Interviewer: A glutamine on the target takes hydrogen bonds from two binder helices at once. It belongs to a dinitrogenase iron-molybdenum cofactor biosynthesis domain-containing protein from Actinomycetota.

The target sequence: MIVCVPVLPDGTVDPRWGRADRLAVADVEDGRVRSWEEHQVDWSVRHDEGSAARHHARVARFLLDHHVHDVVAHHVGEGMVRQLGIMKVVLHLGAEGDARAAVVRALASDTAPPGRPALLEGPADSDSTGVGPATPPTA

The starting 76-residue minibinder: SEEEEEIEEELEKFRQEVLEELAQQENMTVEEIRRMHAAVKRKARERFPNASEEQIEDVEANLDVVFEDLLREAAQ

In silico complex, binder last:
């Protein structure tokens, strides 16, 4: 399974997704990292150089070109979540600590990471209501 | 400028509307995906005649990636 996770120079999860500078693309099978390739993308600079659409295209192009099936991140902006959903990318939120361990944990655990609205960047930038009483369960 | 920022916000709303519509579609054929892709790009240029070429190209670049992914899946 091809997984993407943003990483800091010390090997920990970068809490930022859209502004990350370095991404790891990993092949994870049977709870083990089979390969780990890091790519310098410099999104902390690039994301402010154009429109949100251009940056979302840049992110989406990266995921498509690297055949990413899963994204492991701390939080992801609301507009990007919708686009990842259309691309059928499985999103694992709340990742932190050592990046390799975080990827293995995310894929090994059930898929219920702490994906609360506070982990989405939307509350600060939009009229997000995700803080209200839990999302109504749909049958 | 203020006008450019307003156009950017309206283009972003347009992009989100397209994504919402795509999220509701199921099992589109390659032909349907290509037809919708062309229609959306045409609508972007018709609805925002005052947008700069760069502003339109940014939205189109995003939509191109989205529709490319849909085409890949439909071709499987």

What surrounds that glutamine?

Designer: Target Gln83 lies in a mostly helical site, with nonpolar Ala53, Ala57, Leu64, Ile86 and Met87 among arginines 54, 61 and 82. The binder's first and third helices face it. All structures and binding effects here are computed, with no experimental measurement behind them.

Interviewer: Take Arg15→Ala, in the binder's first helix. The arginine rests on target Ala53 and hydrogen-bonds to His56 and Gln83.

Designer: Predicted binding is much weaker. Alanine keeps no steady contact and the binder shifts, suggesting that the long polar side chain anchors it.

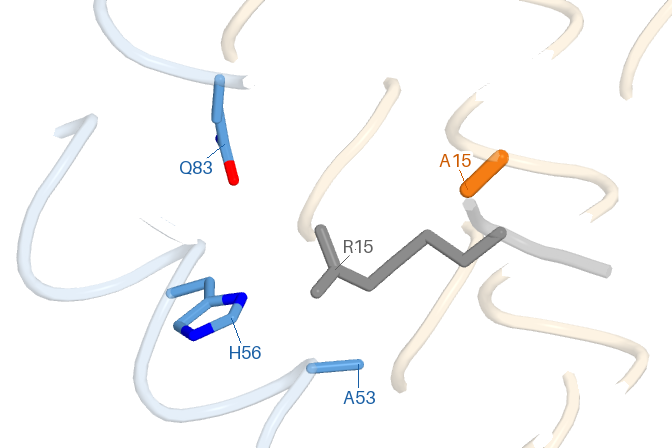
Arg15→Ala by target Ala53, His56 and Gln83, with the old side chain gray, the new one orange and target residues blue. Dashes in these pictures mark polar contacts in a single prediction; the discussion ignores those that don't recur across predictions.

Interviewer: What about Leu22→Asn + Asp58→Glu + Asn62→Ala? Leu22 touches target Ile86, Asp58 hydrogen-bonds to Ser51 and salt-bridges Arg54, and Asn62 touches Ala53 and hydrogen-bonds to Gln83.

Designer: Predicted affinity decreases sharply. No reliable bound arrangement emerges, and the three effects cannot be separated.

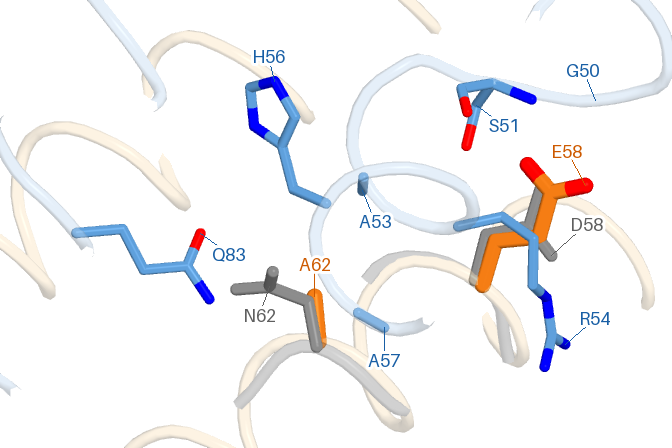
Asp58→Glu + Asn62→Ala, overlaid on the earlier pose near target Ser51, Ala53, Arg54 and Gln83.

Interviewer: And Asn62→Leu alone, at that contact with target Ala53 and Gln83?

Designer: The modelled interaction gets far weaker, leaving the binder's placement uncertain. Leucine is similar in size but cannot hydrogen-bond, which probably leaves Gln83 short of a partner.

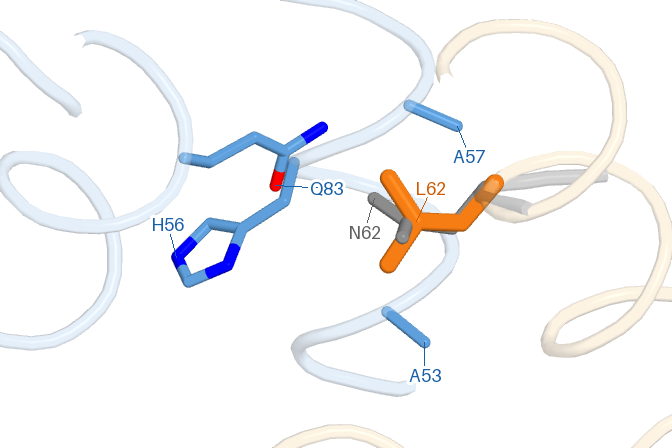
Asn62→Leu, overlaid on the earlier pose near target Ala53 and Gln83.

Interviewer: Binder Arg72 lies against target Leu64 and hydrogen-bonds to its backbone. What does Arg72→Gln do?

Designer: Predicted binding is weaker. Glutamine only grazes Leu64, apparently lacking the reach.

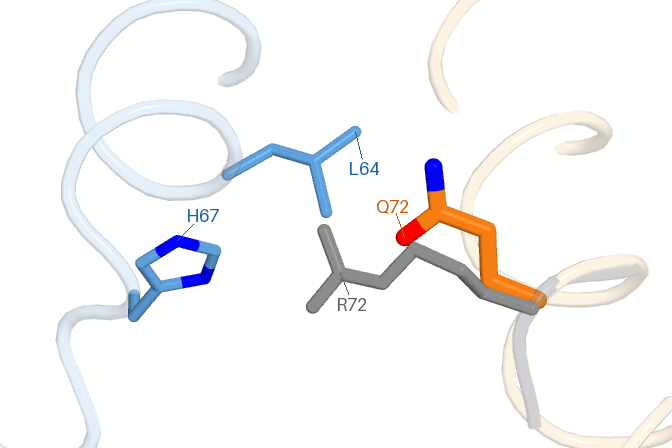
Arg72→Gln beside target Leu64 and His67.

Interviewer: Consider Asp58→Arg, where the aspartate engages target Ser51 and Arg54.

Designer: There is a large decrease in predicted affinity, and no dependable pose. A bulky positive group now replaces Arg54's negative partner, so repulsion and crowding are plausible causes.

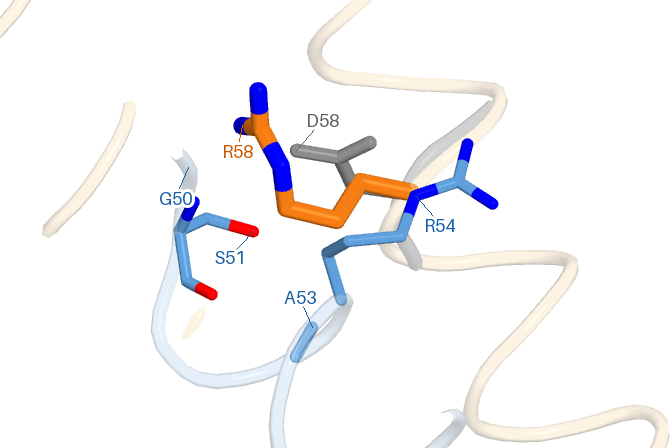
Asp58→Arg, overlaid on the earlier pose near target Ser51 and Arg54.

Interviewer: Binder Ala61 just brushes target Arg54 and Ala57. How does Ala61→Leu fare?

Designer: The modelled interaction gets stronger, and this becomes the working design. Leucine settles against Ala57, probably covering nonpolar surface that alanine could scarcely reach.

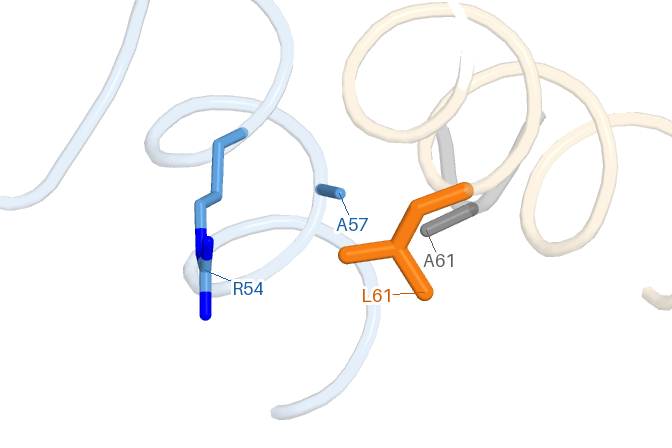
Ala61→Leu beside target Arg54 and Ala57.

Interviewer: On that background, what of Gln16→Asp? The glutamine hydrogen-bonds to target Arg82.

Designer: Predicted binding is much weaker. Aspartate does form a salt bridge with Arg82, but binder Arg15 loses Ala53 and Gln83, and binder Leu61 loses Ala57. The shorter side chain may gain its charge pair at the expense of the wider fit.

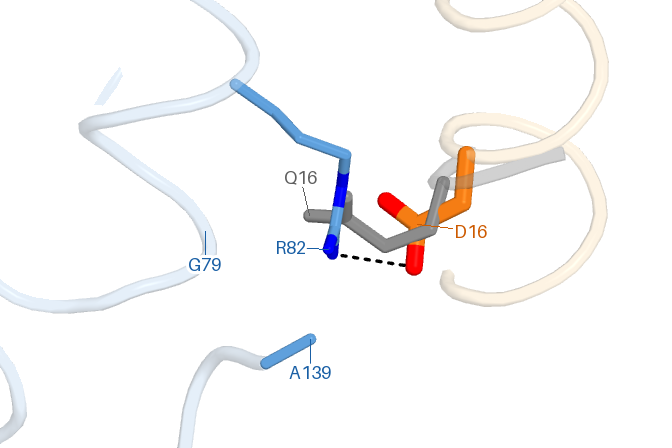
Gln16→Asp near target Gly79 and Arg82.

Interviewer: How does Asn62→Leu behave with Leu61 beside it? Here the asparagine touches target Ala53 and Ala57 and hydrogen-bonds to Gln83 and the Ala53 backbone.

Designer: Again predicted affinity decreases steeply, with no trustworthy pose. Extra nonpolar surface seems a poor substitute for those hydrogen bonds.

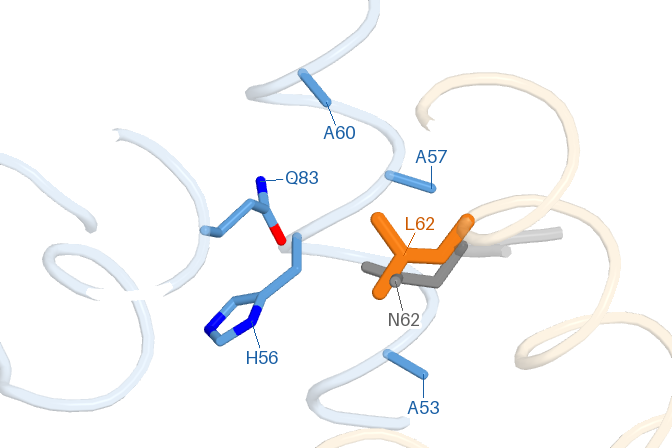
Asn62→Leu near target Ala53, Ala57 and Gln83.

Interviewer: Next is Glu20→Trp + Asp69→Glu + Arg72→Val. Glu20 now grazes target Arg82, Asp69 touches Leu64 and Met87, and Arg72 lies on Leu64, near the like-charged Arg61.

Designer: The modelled interaction gets weaker. Tryptophan still only grazes Arg82, glutamate keeps both contacts, and valine holds none steadily. Binder Asp58 also loses a hydrogen bond to the Ser51 backbone. Shortening position 72 may contribute, as it seems to with glutamine.

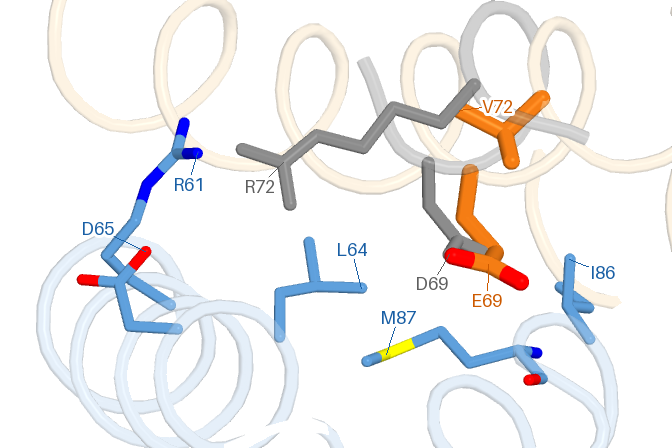
Asp69→Glu + Arg72→Val near target Arg61, Leu64 and Met87.

Interviewer: And Leu19→Val + Asp58→Leu + Glu73→Gln? Leu19 rests on target Arg82 and Ile86, Asp58 holds Ser51 and Arg54, and Glu73 salt-bridges Lys88.

Designer: Predicted binding is far weaker, and the binder finds no convincing position. Leucine cannot supply Asp58's polar bonds, though the other substitutions may matter too.

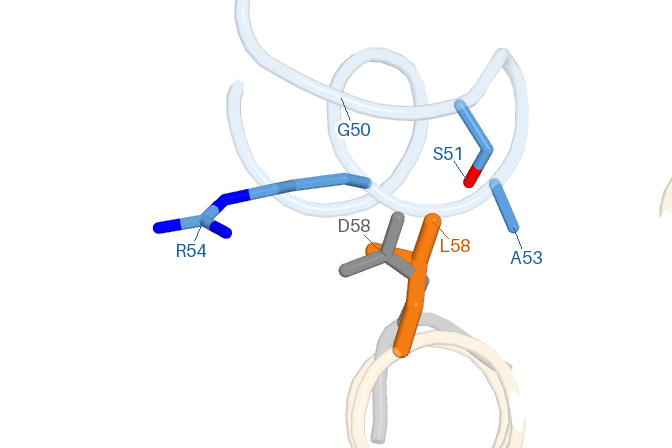
Asp58→Leu, overlaid on the earlier pose near target Ser51 and Arg54.

Interviewer: Leu19→Ile changes only the shape of the side chain against target Arg82 and Ile86. Does that register?

Designer: Yes, predicted affinity decreases greatly. Isoleucine keeps Ile86 but loses Arg82, while binder Gln16 lets go of Arg82 and binder Leu61 of Ala57. Branching next to the backbone probably fits badly here.

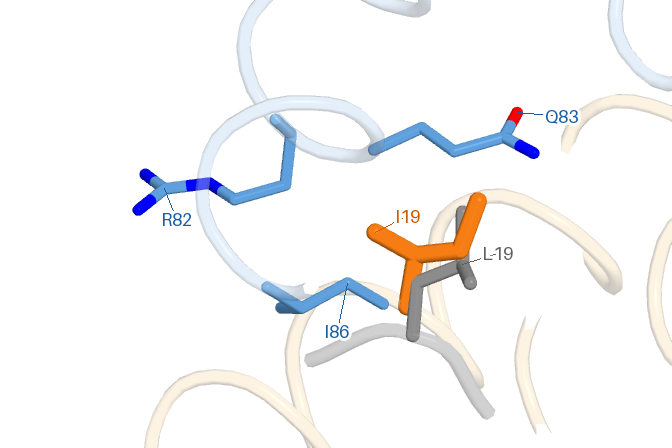
Leu19→Ile beside target Arg82, Gln83 and Ile86.

Interviewer: What about Leu22→Lys, where leucine makes only glancing contact with target Ile86?

Designer: The modelled interaction gets weaker. Lysine's contact is equally faint. Binder Gln16 gains packing on Arg82, but binder Leu61 and Val66 lose Ala57 and Gln83, respectively. The local contact does not explain these shifts.

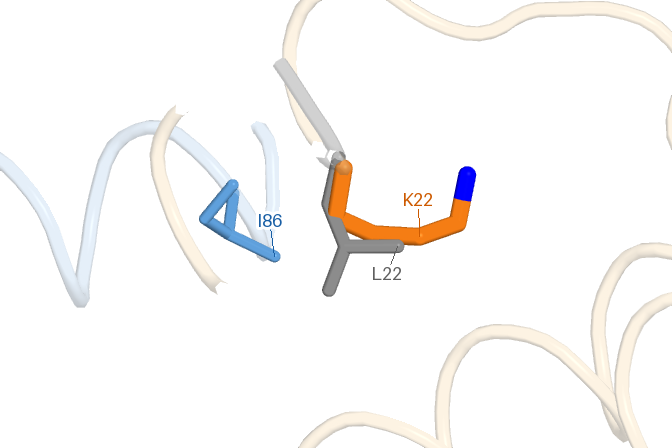
Leu22→Lys beside target Ile86.

Interviewer: Take Glu8→Asp + Asp58→Asn + Val59→Ile. Glu8 skims target Ser51, Val59 skims Ala53, and Asp58 bonds to Ser51 and Arg54.

Designer: Predicted binding is much weaker. Asp8 has no steady contact, Ile59 still skims Ala53, and binder Leu61 loses Ala57. Asn58 touches both partners without the hydrogen bonds or salt bridge, which makes the missing charge a suspect, though it is not isolated.

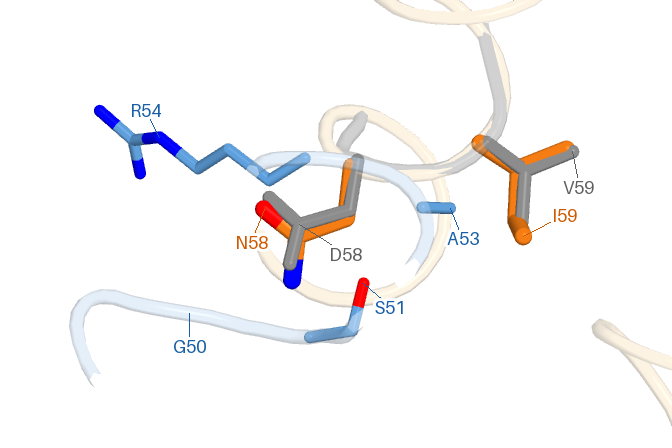
Asp58→Asn + Val59→Ile near target Ser51, Ala53 and Arg54.

Interviewer: Binder Glu68 salt-bridges target Arg61 and touches Leu64. What follows from Glu68→Arg?

Designer: A large decrease in predicted affinity. Both contacts go, and the new arginine sits close to target Arg61, probably turning attraction into repulsion.

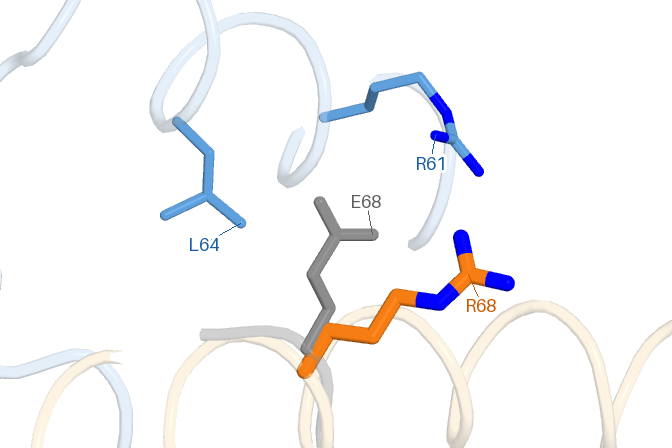
Glu68→Arg near target Arg61 and Leu64.

Interviewer: And Gln16→Arg + Asn62→Asp + Glu73→Pro? Gln16 bonds to target Arg82, Asn62 to Ala53 and Gln83, and Glu73 to Lys88.

Designer: The modelled interaction gets far weaker, with no credible pose. Each could contribute: arginine faces a like charge, aspartate lacks asparagine's hydrogen-bond donor, and proline disrupts helices.

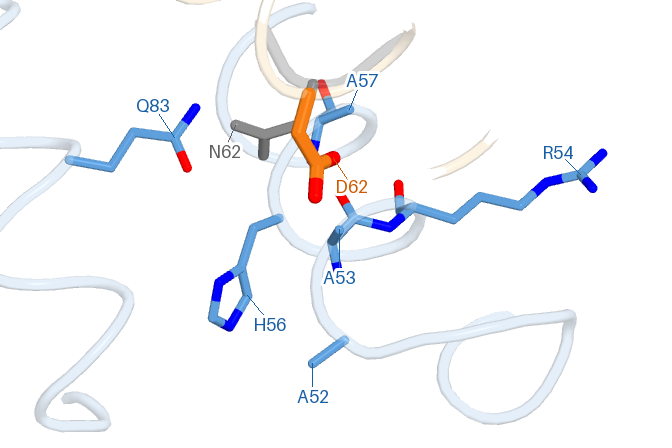
Asn62→Asp, overlaid on the earlier pose near target Ala53, Ala57 and Gln83.

Interviewer: How about Leu19→His, at the contact with target Arg82 and Ile86?

Designer: Predicted binding is much stronger, making this the working design. Histidine keeps both contacts and adds Gln83. Binder Arg15 gains packing on His56, although its hydrogen bond to Gln83 goes, as does binder Asn62's to the Ala53 backbone. A flat, polar ring probably suits this partly polar patch better than either leucine or isoleucine.

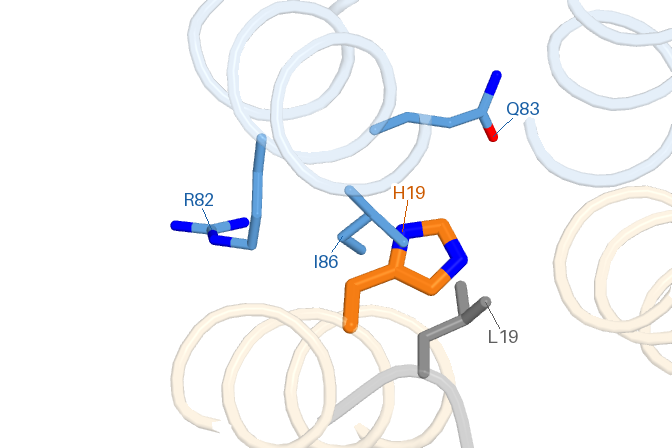
Leu19→His beside target Arg82, Gln83 and Ile86.

Interviewer: From there, consider Arg15→Lys + Leu22→Asn + Asp58→Ser. Arg15 contacts target Ala53 and His56, Leu22 touches Ile86, and Asp58 holds Ser51 and Arg54.

Designer: Predicted affinity decreases sharply, and the placement becomes unreliable. Serine cannot form the salt bridge and lysine lacks arginine's broad hydrogen-bonding tip, but no single cause stands out.

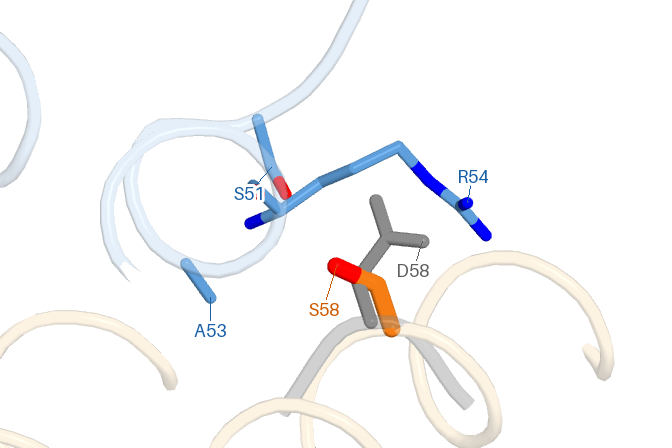
Asp58→Ser, overlaid on the earlier pose near target Ser51, Ala53 and Arg54.

Interviewer: What of Val65→Leu + Asp69→Ser + Glu73→Gln? Val65 rests on target Ala60 and Arg61, Asp69 on Leu64 and Met87, and Glu73 now only brushes Lys88.

Designer: The modelled interaction gets stronger, and all three enter the working design. Leu65 spans target Ala57, Arg61 and Leu64, while Ser69 keeps Met87. Gln73 lies against Lys88 and hydrogen-bonds to the Ile86 backbone, and binder Arg72 regains its bond to the Leu64 backbone. Fuller packing and less charge beside nonpolar residues may help, but the credit belongs to the set.

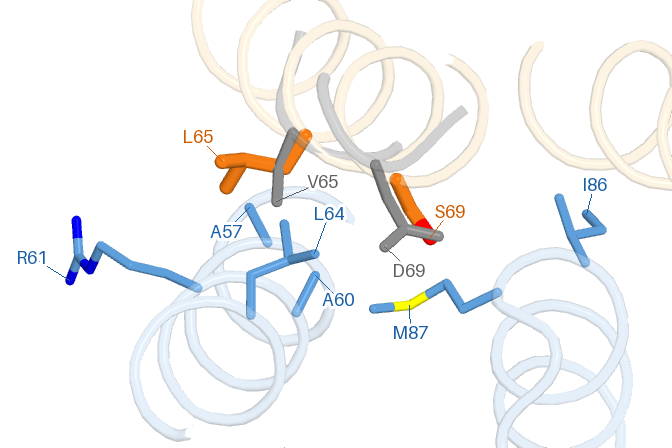
Val65→Leu + Asp69→Ser near target Ala57, Arg61, Leu64 and Met87.

Interviewer: And Glu8→Val, where glutamate skims target Ser51?

Designer: Predicted binding is essentially unchanged, so the working design keeps Glu8. Valine makes no steady contact, and there was probably little to lose.

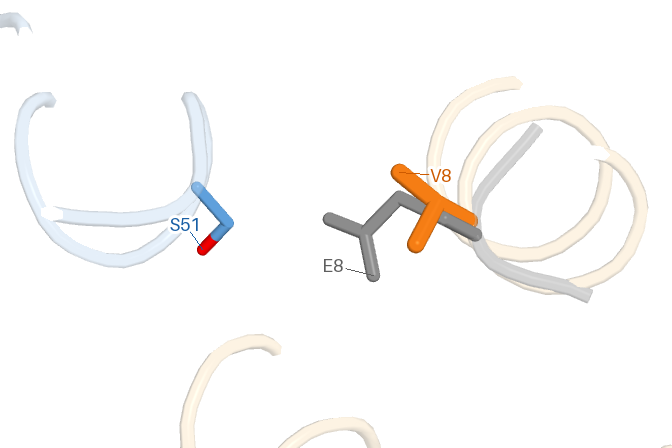
Glu8→Val near target Ser51.

Interviewer: Which design comes out best overall?

Designer: The one with Leu19→His + Ala61→Leu + Val65→Leu + Asp69→Ser + Glu73→Gln. Its predicted binding is much stronger than the starting design's, and its interface is modelled with confidence.

Its sequence: SEEEEEIEEELEKFRQEVHEELAQQENMTVEEIRRMHAAVKRKARERFPNASEEQIEDVELNLDLVFESLLRQAAQ

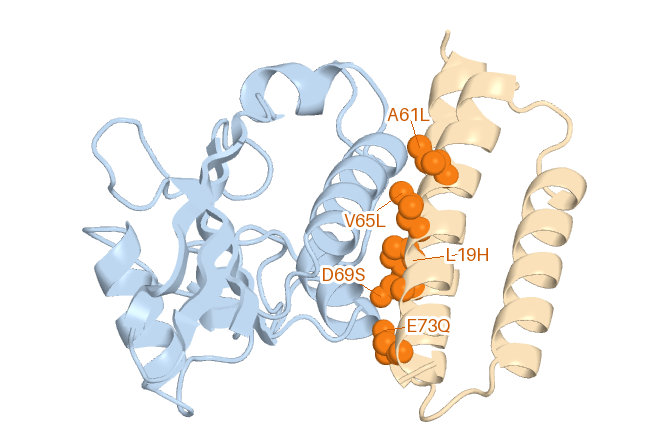
The final complex, target pale blue and binder pale orange, with side chains that differ from the start as orange spheres.

Interviewer: So what does this target want from a binder?

Designer: The predictions favor precise polar anchors: binder Arg15 at target His56, Gln16 at Arg82, Asp58 at Ser51 and Arg54, and Asn62 at Gln83. They favor a histidine ring at binder position 19, against target Arg82, Gln83 and Ile86, and leucine at binder position 61, over target Ala57. Binder Leu22 suits target Ile86, Glu68 suits the area around target Arg61, and a long Arg72 reaches target Leu64. Binder Leu65, Ser69 and Gln73 are favored as a group.

They disfavor positive charge at binder positions 58 and 68, leucine at 62, isoleucine at 19, lysine at 22, and shorter side chains at 15, 16 and 72. Even a new salt bridge is a poor trade in these models when the surrounding contacts are lost.